The target is a ribbon-helix-helix protein CopG domain-containing protein from Clostridia.

Target sequence: MKKKNEIWTVVTPQMHRRLKEYAEQNKIAATRAKMIMYILYNFHPKELLEDYTFRTKEGKMINIKVSDAELSYIENLAKKHNVTISRLLRNMVYTYFYTLDKGEIVSDLTDVNGEKV

Starting minibinder sequence: NEDAAERERERKRLIARLKRLKAKGIITEDYFEMLDIALDQADDERFARYRELIRAGLGPEELAILRREFAELSEQ

Predicted starting complex, target first:
Amino acid sequence: MKKKNEIWTVVTPQMHRRLKEYAEQNKIAATRAKMIMYILYNFHPKELLEDYTFRTKEGKMINIKVSDAELSYIENLAKKHNVTISRLLRNMVYTYFYTLDKGEIVSDLTDVNGEKV
Amino acid sequence: NEDAAERERERKRLIARLKRLKAKGIITEDYFEMLDIALDQADDERFARYRELIRAGLGPEELAILRREFAELSEQ
Repeated sequence: MKKKNEIWTVVTPQMHRRLKEYAEQNKIAATRAKMIMYILYNFHPKELLEDYTFRTKEGKMINIKVSDAELSYIENLAKKHNVTISRLLRNMVYTYFYTLDKGEIVSDLTDVNGEKV
Repeated sequence: NEDAAERERERKRLIARLKRLKAKGIITEDYFEMLDIALDQADDERFARYRELIRAGLGPEELAILRREFAELSEQ
């Protein structure tokens, strides 16, 4: 499908590095944009956490090219969590790594019972 | 110092204009948020370009330029 749409976010410099490093170490994705798309499609938290210490002025921008179908999925997900797309992307990344660091994620596609997707 | 104060005053005027463009439906909340951040982060050259595009009213041509600019920033 043609990727004729663009969406954007900013993340901390630390998270900007971590997205690339984690994706490479685990052979998930070649780019930060693809790693974010992986998270959006495979990680389904009940609620989004927000890093209230983050100042977006100090952040690193990530541009993501998406298809119409991908944009529709992302718009619906942002509506579900009652946030803008930029905040959805940032908070999904934050929540993903926060949850991973707490040892709560075994698979991003499992339900709370630990079943793989 | 005096230049920084002038730039901050101009940024606030541009933010007020962006809020009006959002209220008219010309830009989305998502675009407003990204432009707000971009104005905060911009060097003098980028700030001047964003100012020109915002003052022009962010029609389709100006939005296309901004999309290209943000793609370039992401590649850095």

All structures and binding effects described here are computed, not measured.

## Step 1: positions 30 and 33

The starting design, as the first template, receives D to L at position 30 and E to L at position 33. Binder D30 hydrogen-bonds to the backbone of target I85 and S86, while binder E33 hydrogen-bonds to target T84 and forms a salt bridge with target R90. Once both leucines are in the sequence, predicted affinity is lower. No reliable bound structure emerges, plausibly because leucine side chains cannot make these polar interactions.

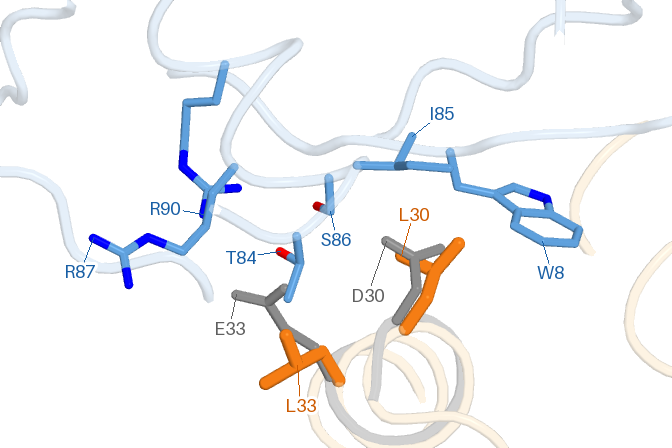
D to L at position 30 and E to L at position 33, overlaid on the template pose, with old side chains gray, new ones orange and target T84, I85, S86 and R90 blue. Here and below, any dashes link polar atoms that lie close in one sampled model; the discussion ignores those that don't recur across predictions.

## Step 2: positions 37 and 67

The changes are I to V at position 37 and R to K at position 67. Binder I37 rests against target V10 and T56, and binder R67 against target W8. Set against the template, the variant's modelled affinity comes out about even, and the template stays. V37 meets target T56, K57 and M61, and K67 still lies on target W8, so these conservative replacements seem to preserve enough packing.

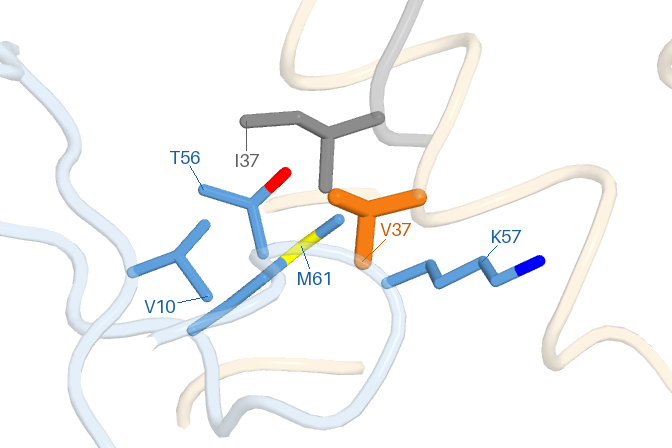
I to V at position 37, beside target V10, T56, K57 and M61.

## Step 3: positions 34, 41 and 73

This step combines M to H at position 34, Q to D at position 41 and L to F at position 73. Binder M34 contacts target W8, T9 and M61, the last shared with binder L73. Binder Q41 hydrogen-bonds to the target backbone at T56, K57 and G59. Under these changes, computed binding is worse. The variant cannot be placed with confidence. Aspartate's shorter reach and lack of a hydrogen-bond donor may contribute, though no change is isolated.

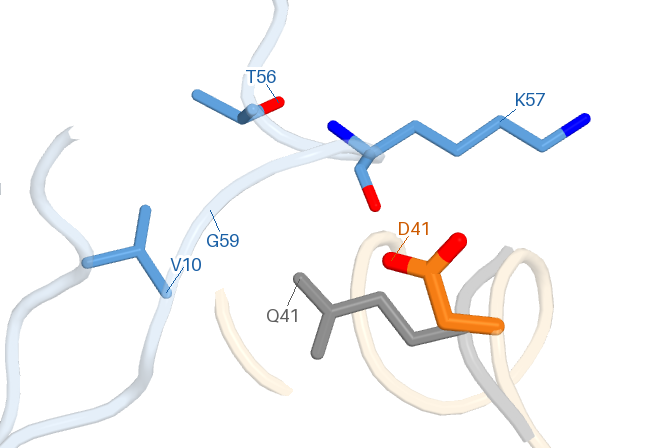
Q to D at position 41, overlaid on the template pose near target T56, K57 and G59.

## Step 4: positions 12, 26 and 41

The changes are K to R at position 12, I to E at position 26 and Q to R at position 41. Of the old residues, only Q41 steadily engages the target, at T56, K57 and G59. Affinity is expected to sink below the template's. The binding mode is unresolved, and arginine may be too long for this site or repelled by target K57.

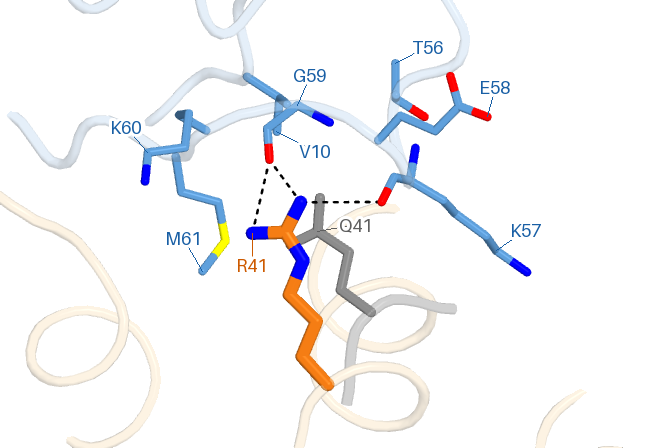
Q to R at position 41, beside target T56, K57, E58 and G59.

## Step 5: positions 41 and 67

Q to R at position 41 is paired with R to K at position 67, replacing partners of the target backbone and target W8, respectively. The computed verdict is a loss. No dependable complex results. Since K67 is tolerated in step 2, suspicion falls on losing the glutamine.

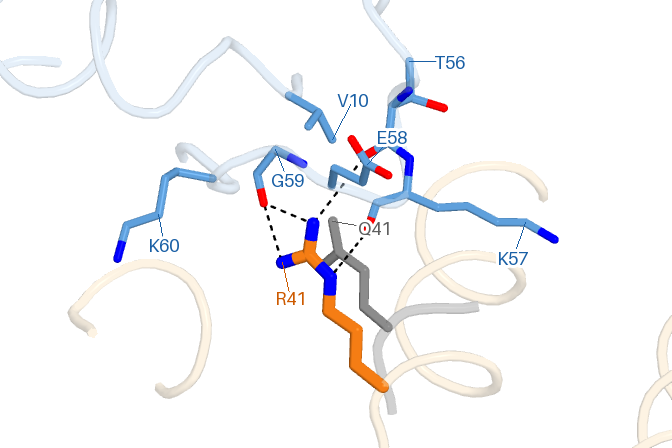
Q to R at position 41, with target K57, G59 and K60.

## Step 6: positions 30 and 34

D to L at position 30 accompanies M to H at position 34. Binder D30 bonds to the backbone of target I85 and S86, and binder M34 sits against target W8, T9 and M61. With both changes in place, affinity is predicted to be lower. The new contacts are uncertain. The pair makes a polar contact nonpolar and a nonpolar contact more polar, and either mismatch could matter.

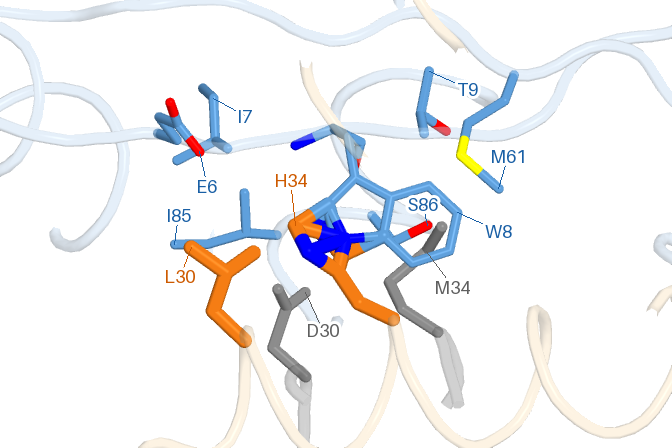
M to H at position 34 and D to L at position 30, near target W8, M61, I85 and S86.

## Step 7: positions 30, 37 and 71

The variant carries D to T at position 30, I to Y at position 37 and A to K at position 71. In the template, D30 bonds to target I85 and S86, I37 meets target V10 and T56, and A71 grazes target N63. The variant's predicted affinity comes out behind. No clear pose is found. Threonine may not reproduce aspartate's bonds, or tyrosine may crowd the space beside target V10.

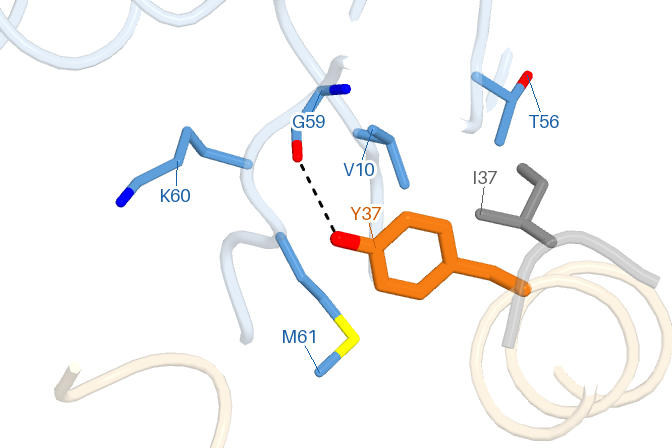
I to Y at position 37, beside target V10, T56 and M61.

## Step 8: positions 33, 41 and 67

The changes are E to N at position 33, Q to E at position 41 and R to K at position 67. The old residues engage, respectively, target T84 and R90, the target backbone around K57, and target W8. Under this combination, modelled binding is worse. The geometry is undetermined, but two explanations are plausible: N33 lacks the charge for a salt bridge, and the E41 side chain cannot donate hydrogen bonds as glutamine does.

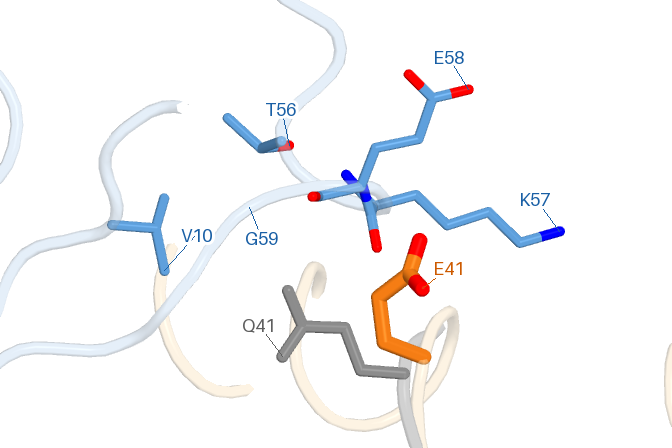
Q to E at position 41, overlaid on the template pose near target T56, K57 and G59.

## Step 9: positions 11, 22 and 37

R to K at position 11 and K to L at position 22 join I to V at position 37. Only I37 has steady contacts, with target V10 and T56. Affinity is expected to stay roughly level, and the template is retained. V37 keeps both partners and adds target M61, again suggesting that a smaller branched side chain suffices. As in step 2, binder E33 switches its hydrogen bond from target T84 to S86.

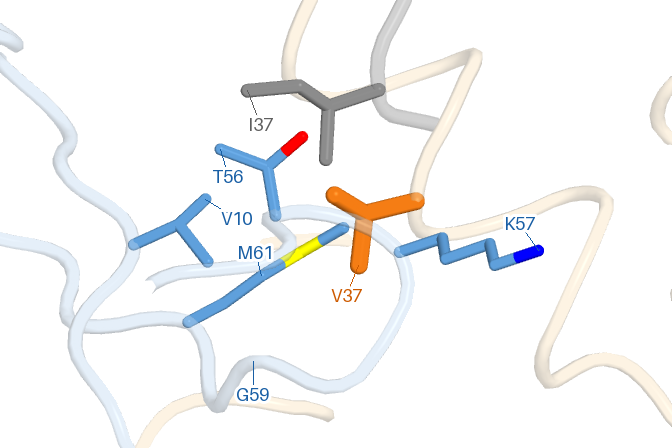
I to V at position 37, with target V10, T56 and M61.

## Step 10: positions 41 and 74

This step makes Q to S at position 41 and S to V at position 74. Both old residues hydrogen-bond to the target backbone, Q41 around target K57 and S74 at target N63. The predicted verdict is a loss. The variant has no trustworthy placement. Serine may be too short to replace glutamine, although valine, which favors helices only weakly, could also contribute.

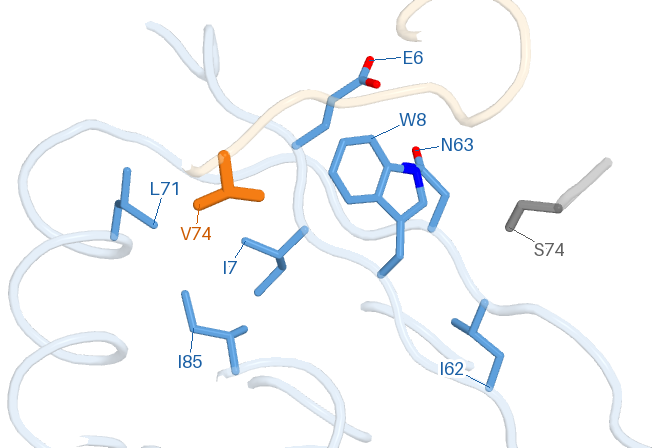
S to V at position 74, overlaid on the template pose near target I62 and N63.

## Step 11: positions 34 and 67

M to F at position 34 comes with R to K at position 67. Both old residues lie against target W8, and M34 also touches target T9 and M61. Once these changes are made, computed affinity is lower. No convincing complex is obtained. Given step 2, the likelier cause is a rigid ring fitting poorly where flexible methionine adapts.

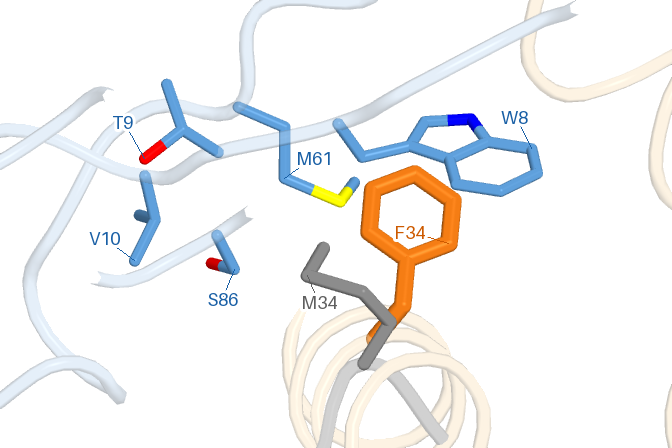
M to F at position 34, beside target W8, T9 and M61.

## Step 12: positions 30, 31 and 34

The changes are D to I at position 30, Y to V at position 31 and M to Y at position 34. Binder D30 bonds to target I85 and S86, while binder Y31 and M34 both contact target W8. Against the template, modelled affinity comes out behind. The pose is uncertain, and lost hydrogen bonds or disturbed packing around target W8 could each be responsible.

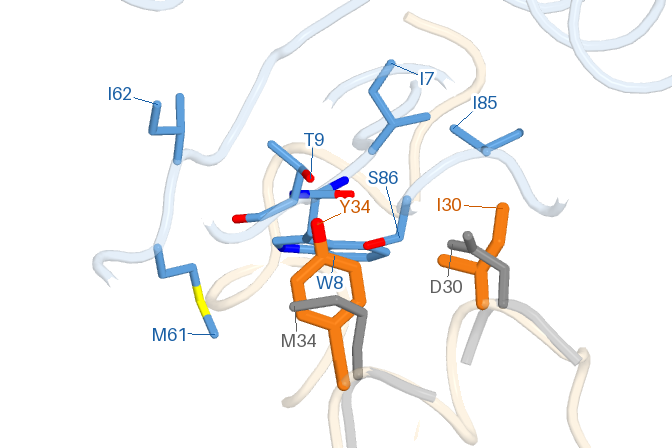
M to Y at position 34 and D to I at position 30, overlaid on the template pose near target W8, I85 and S86.

## Step 13: positions 37, 38 and 73

This step combines I to V at position 37, A to L at position 38 and L to R at position 73. Binder I37 touches target V10 and T56, binder A38 has no steady partner, and binder L73 touches target M61. Under these changes, predicted binding is far better, and the variant becomes the template.

V37 packs against target V10 and M61, and that methionine also supports R73 and is brushed by L38. The binder shifts, giving its E29 a salt bridge to target R87 and its D30 a backbone hydrogen bond to target W8. Binder M34 loses its packing on target W8, hydrogen bonds from E33 to target T84 and from Q41 to target T56 disappear, and binder R11 approaches the like-charged target K57. The gain may come from this overall reseating. V37 brings no gain in steps 2 and 9, which points to L38, R73 or the combination.

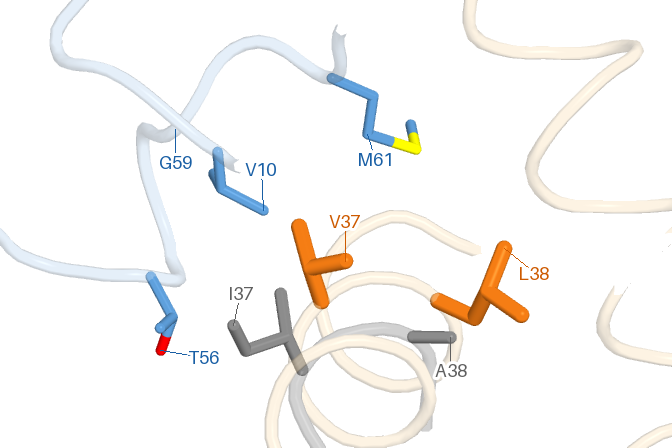
I to V at position 37 and A to L at position 38, near target V10, T56 and M61.

## Step 14: positions 36, 40 and 74

The new template receives D to H at position 36, D to E at position 40 and S to Y at position 74. Its D36 hydrogen-bonds to target T56, D40 lies against target K57, and S74 meets target M61 and I62. Affinity is expected to fall far below the template's. No reliable pose remains. Tyrosine may be too bulky at position 74, but the other changes cannot be excluded.

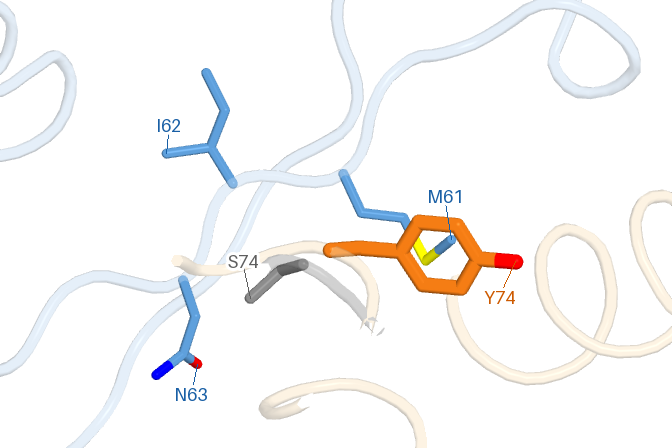
S to Y at position 74, overlaid on the template pose near target M61, I62 and N63.

## Step 15: positions 37 and 67

The changes are V to I at position 37 and R to K at position 67. Binder V37 contacts target V10 and M61. Binder R67 now forms a salt bridge with target E6, rests on target W8 and hydrogen-bonds to target N63. The computed verdict is a large loss. The complex is poorly defined. Both residues are tolerated earlier, so the shifted pose may leave less room at position 37 or rely on arginine's broad, hydrogen-bonding head group.

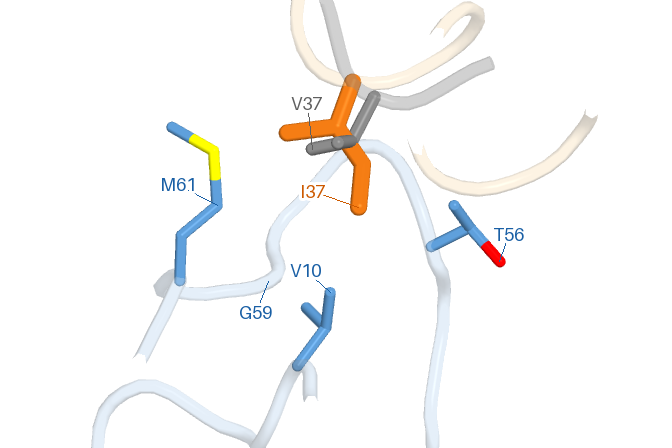
V to I at position 37, beside target V10, T56 and M61.

## Step 16: positions 29 and 33

E to L at position 29 is paired with E to I at position 33. These glutamates form salt bridges with target R87 and R90, respectively. Once both are replaced, predicted affinity is much lower. The binder finds no well-defined position, probably because hydrocarbon side chains offer the target's arginines no countercharge.

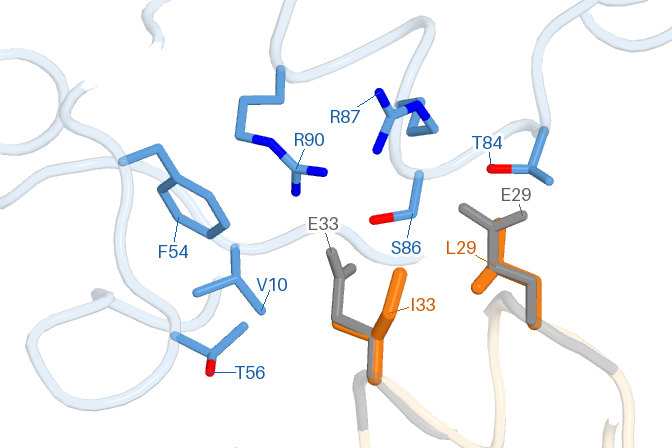
E to I at position 33 and E to L at position 29, overlaid on the template pose near target S86, R87 and R90.

## Step 17: positions 33 and 34

The changes are E to K at position 33 and M to V at position 34. Binder E33 engages target V10, S86 and R90, whereas binder M34 only skims target W8. The variant's modelled affinity comes out far behind the template's. Its contacts cannot be assigned, but repulsion between the new lysine and target R90 is a reasonable inference.

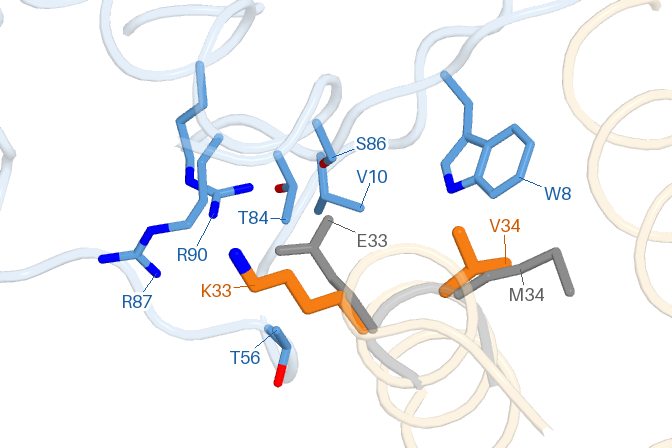
E to K at position 33 and M to V at position 34, overlaid on the template pose near target W8, S86 and R90.

## Step 18: positions 22 and 40

K to L at position 22 accompanies D to H at position 40. Binder K22 has no steady partner, and binder D40 lies against target K57. Under this pair, computed binding is better, and both changes enter the template. H40 keeps the contact with target K57, while L22 stays out of the interface. Binder V37 gains packing on target T56, binder D30 loses packing on target T84, and binder R11 is no longer close to target K57. Reduced repulsion may help, though neither change is tested alone.

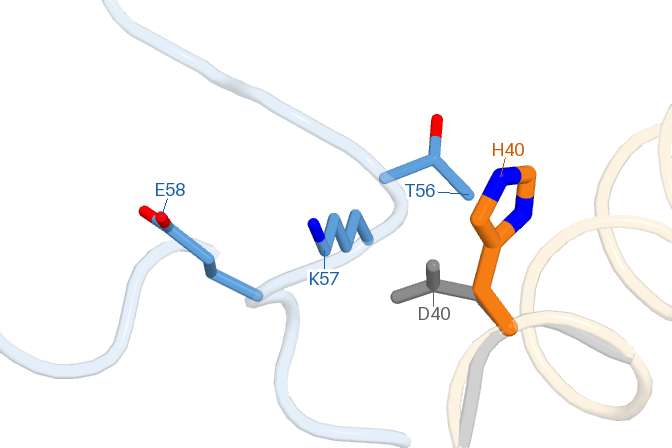
D to H at position 40, beside target T56, K57 and E58.

## Step 19: positions 11, 49 and 74

The changes are R to K at position 11, R to H at position 49 and S to A at position 74. Neither arginine steadily contacts the target, while S74 touches target M61 and I62. Affinity is expected to remain about level, and the template stands. A74 keeps both partners and adds target N63, while binder V37 loses target T56. Small size seems to matter more here than the hydroxyl group.

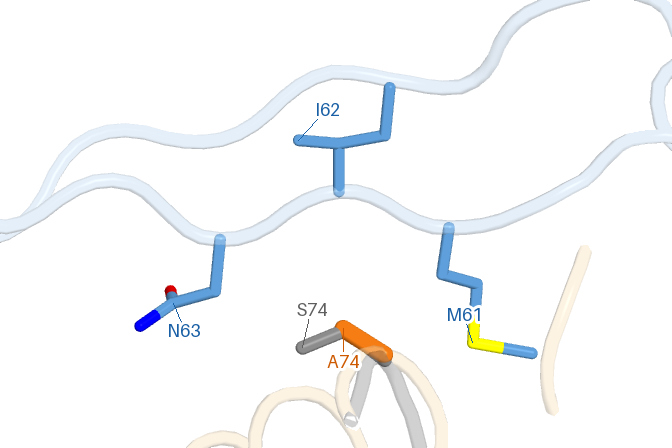
S to A at position 74, beside target M61, I62 and N63.

## Resulting design and target preferences

The best design is the step 18 variant, predicted to bind far better than the start. It carries K to L at position 22, I to V at position 37, A to L at position 38, D to H at position 40 and L to R at position 73.

Final sequence: NEDAAERERERKRLIARLKRLLAKGIITEDYFEMLDVLLHQADDERFARYRELIRAGLGPEELAILRREFAERSEQ

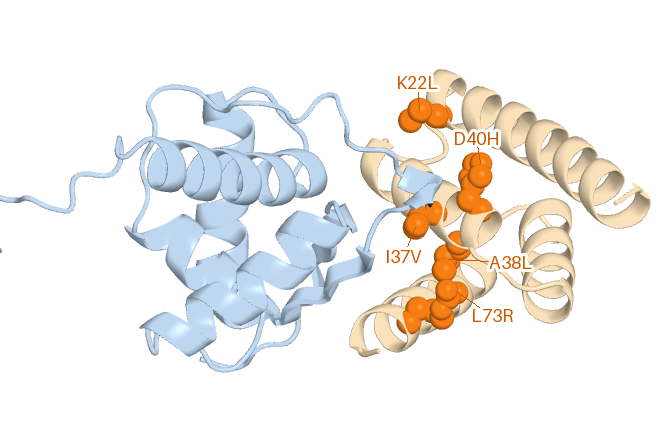
The final complex, with the target pale blue, the binder pale orange and side chains that differ from the start as orange spheres.

The predictions favor an interface carried by the binder's second and fourth helices, although individual preferences are inferred from grouped changes. On the second helix, they favor acidic residues at positions 29 and 33 facing target R87 and R90, aspartate at 30 for the backbone of target I85 and S86, and glutamine at 41 for the backbone of target K57 and G59. A compact valine at 37 suits target V10 and M61, and histidine at 40 fits against target K57.

Binder Y31 and F70 cover target W8. On the fourth helix, the models favor arginine at 67 for target E6, W8 and N63, and a small serine or alanine at 74. Binder R73 and L38, both beside target M61, are favored as a set with V37.

The predictions argue against hydrophobic replacements at binder positions 29, 30 and 33, a positive charge at 33, replacing the glutamine at 41, and aromatic rings at 34, 37 or 74. Even conservative exchanges at 37 and 67 merit rechecking whenever the pose shifts.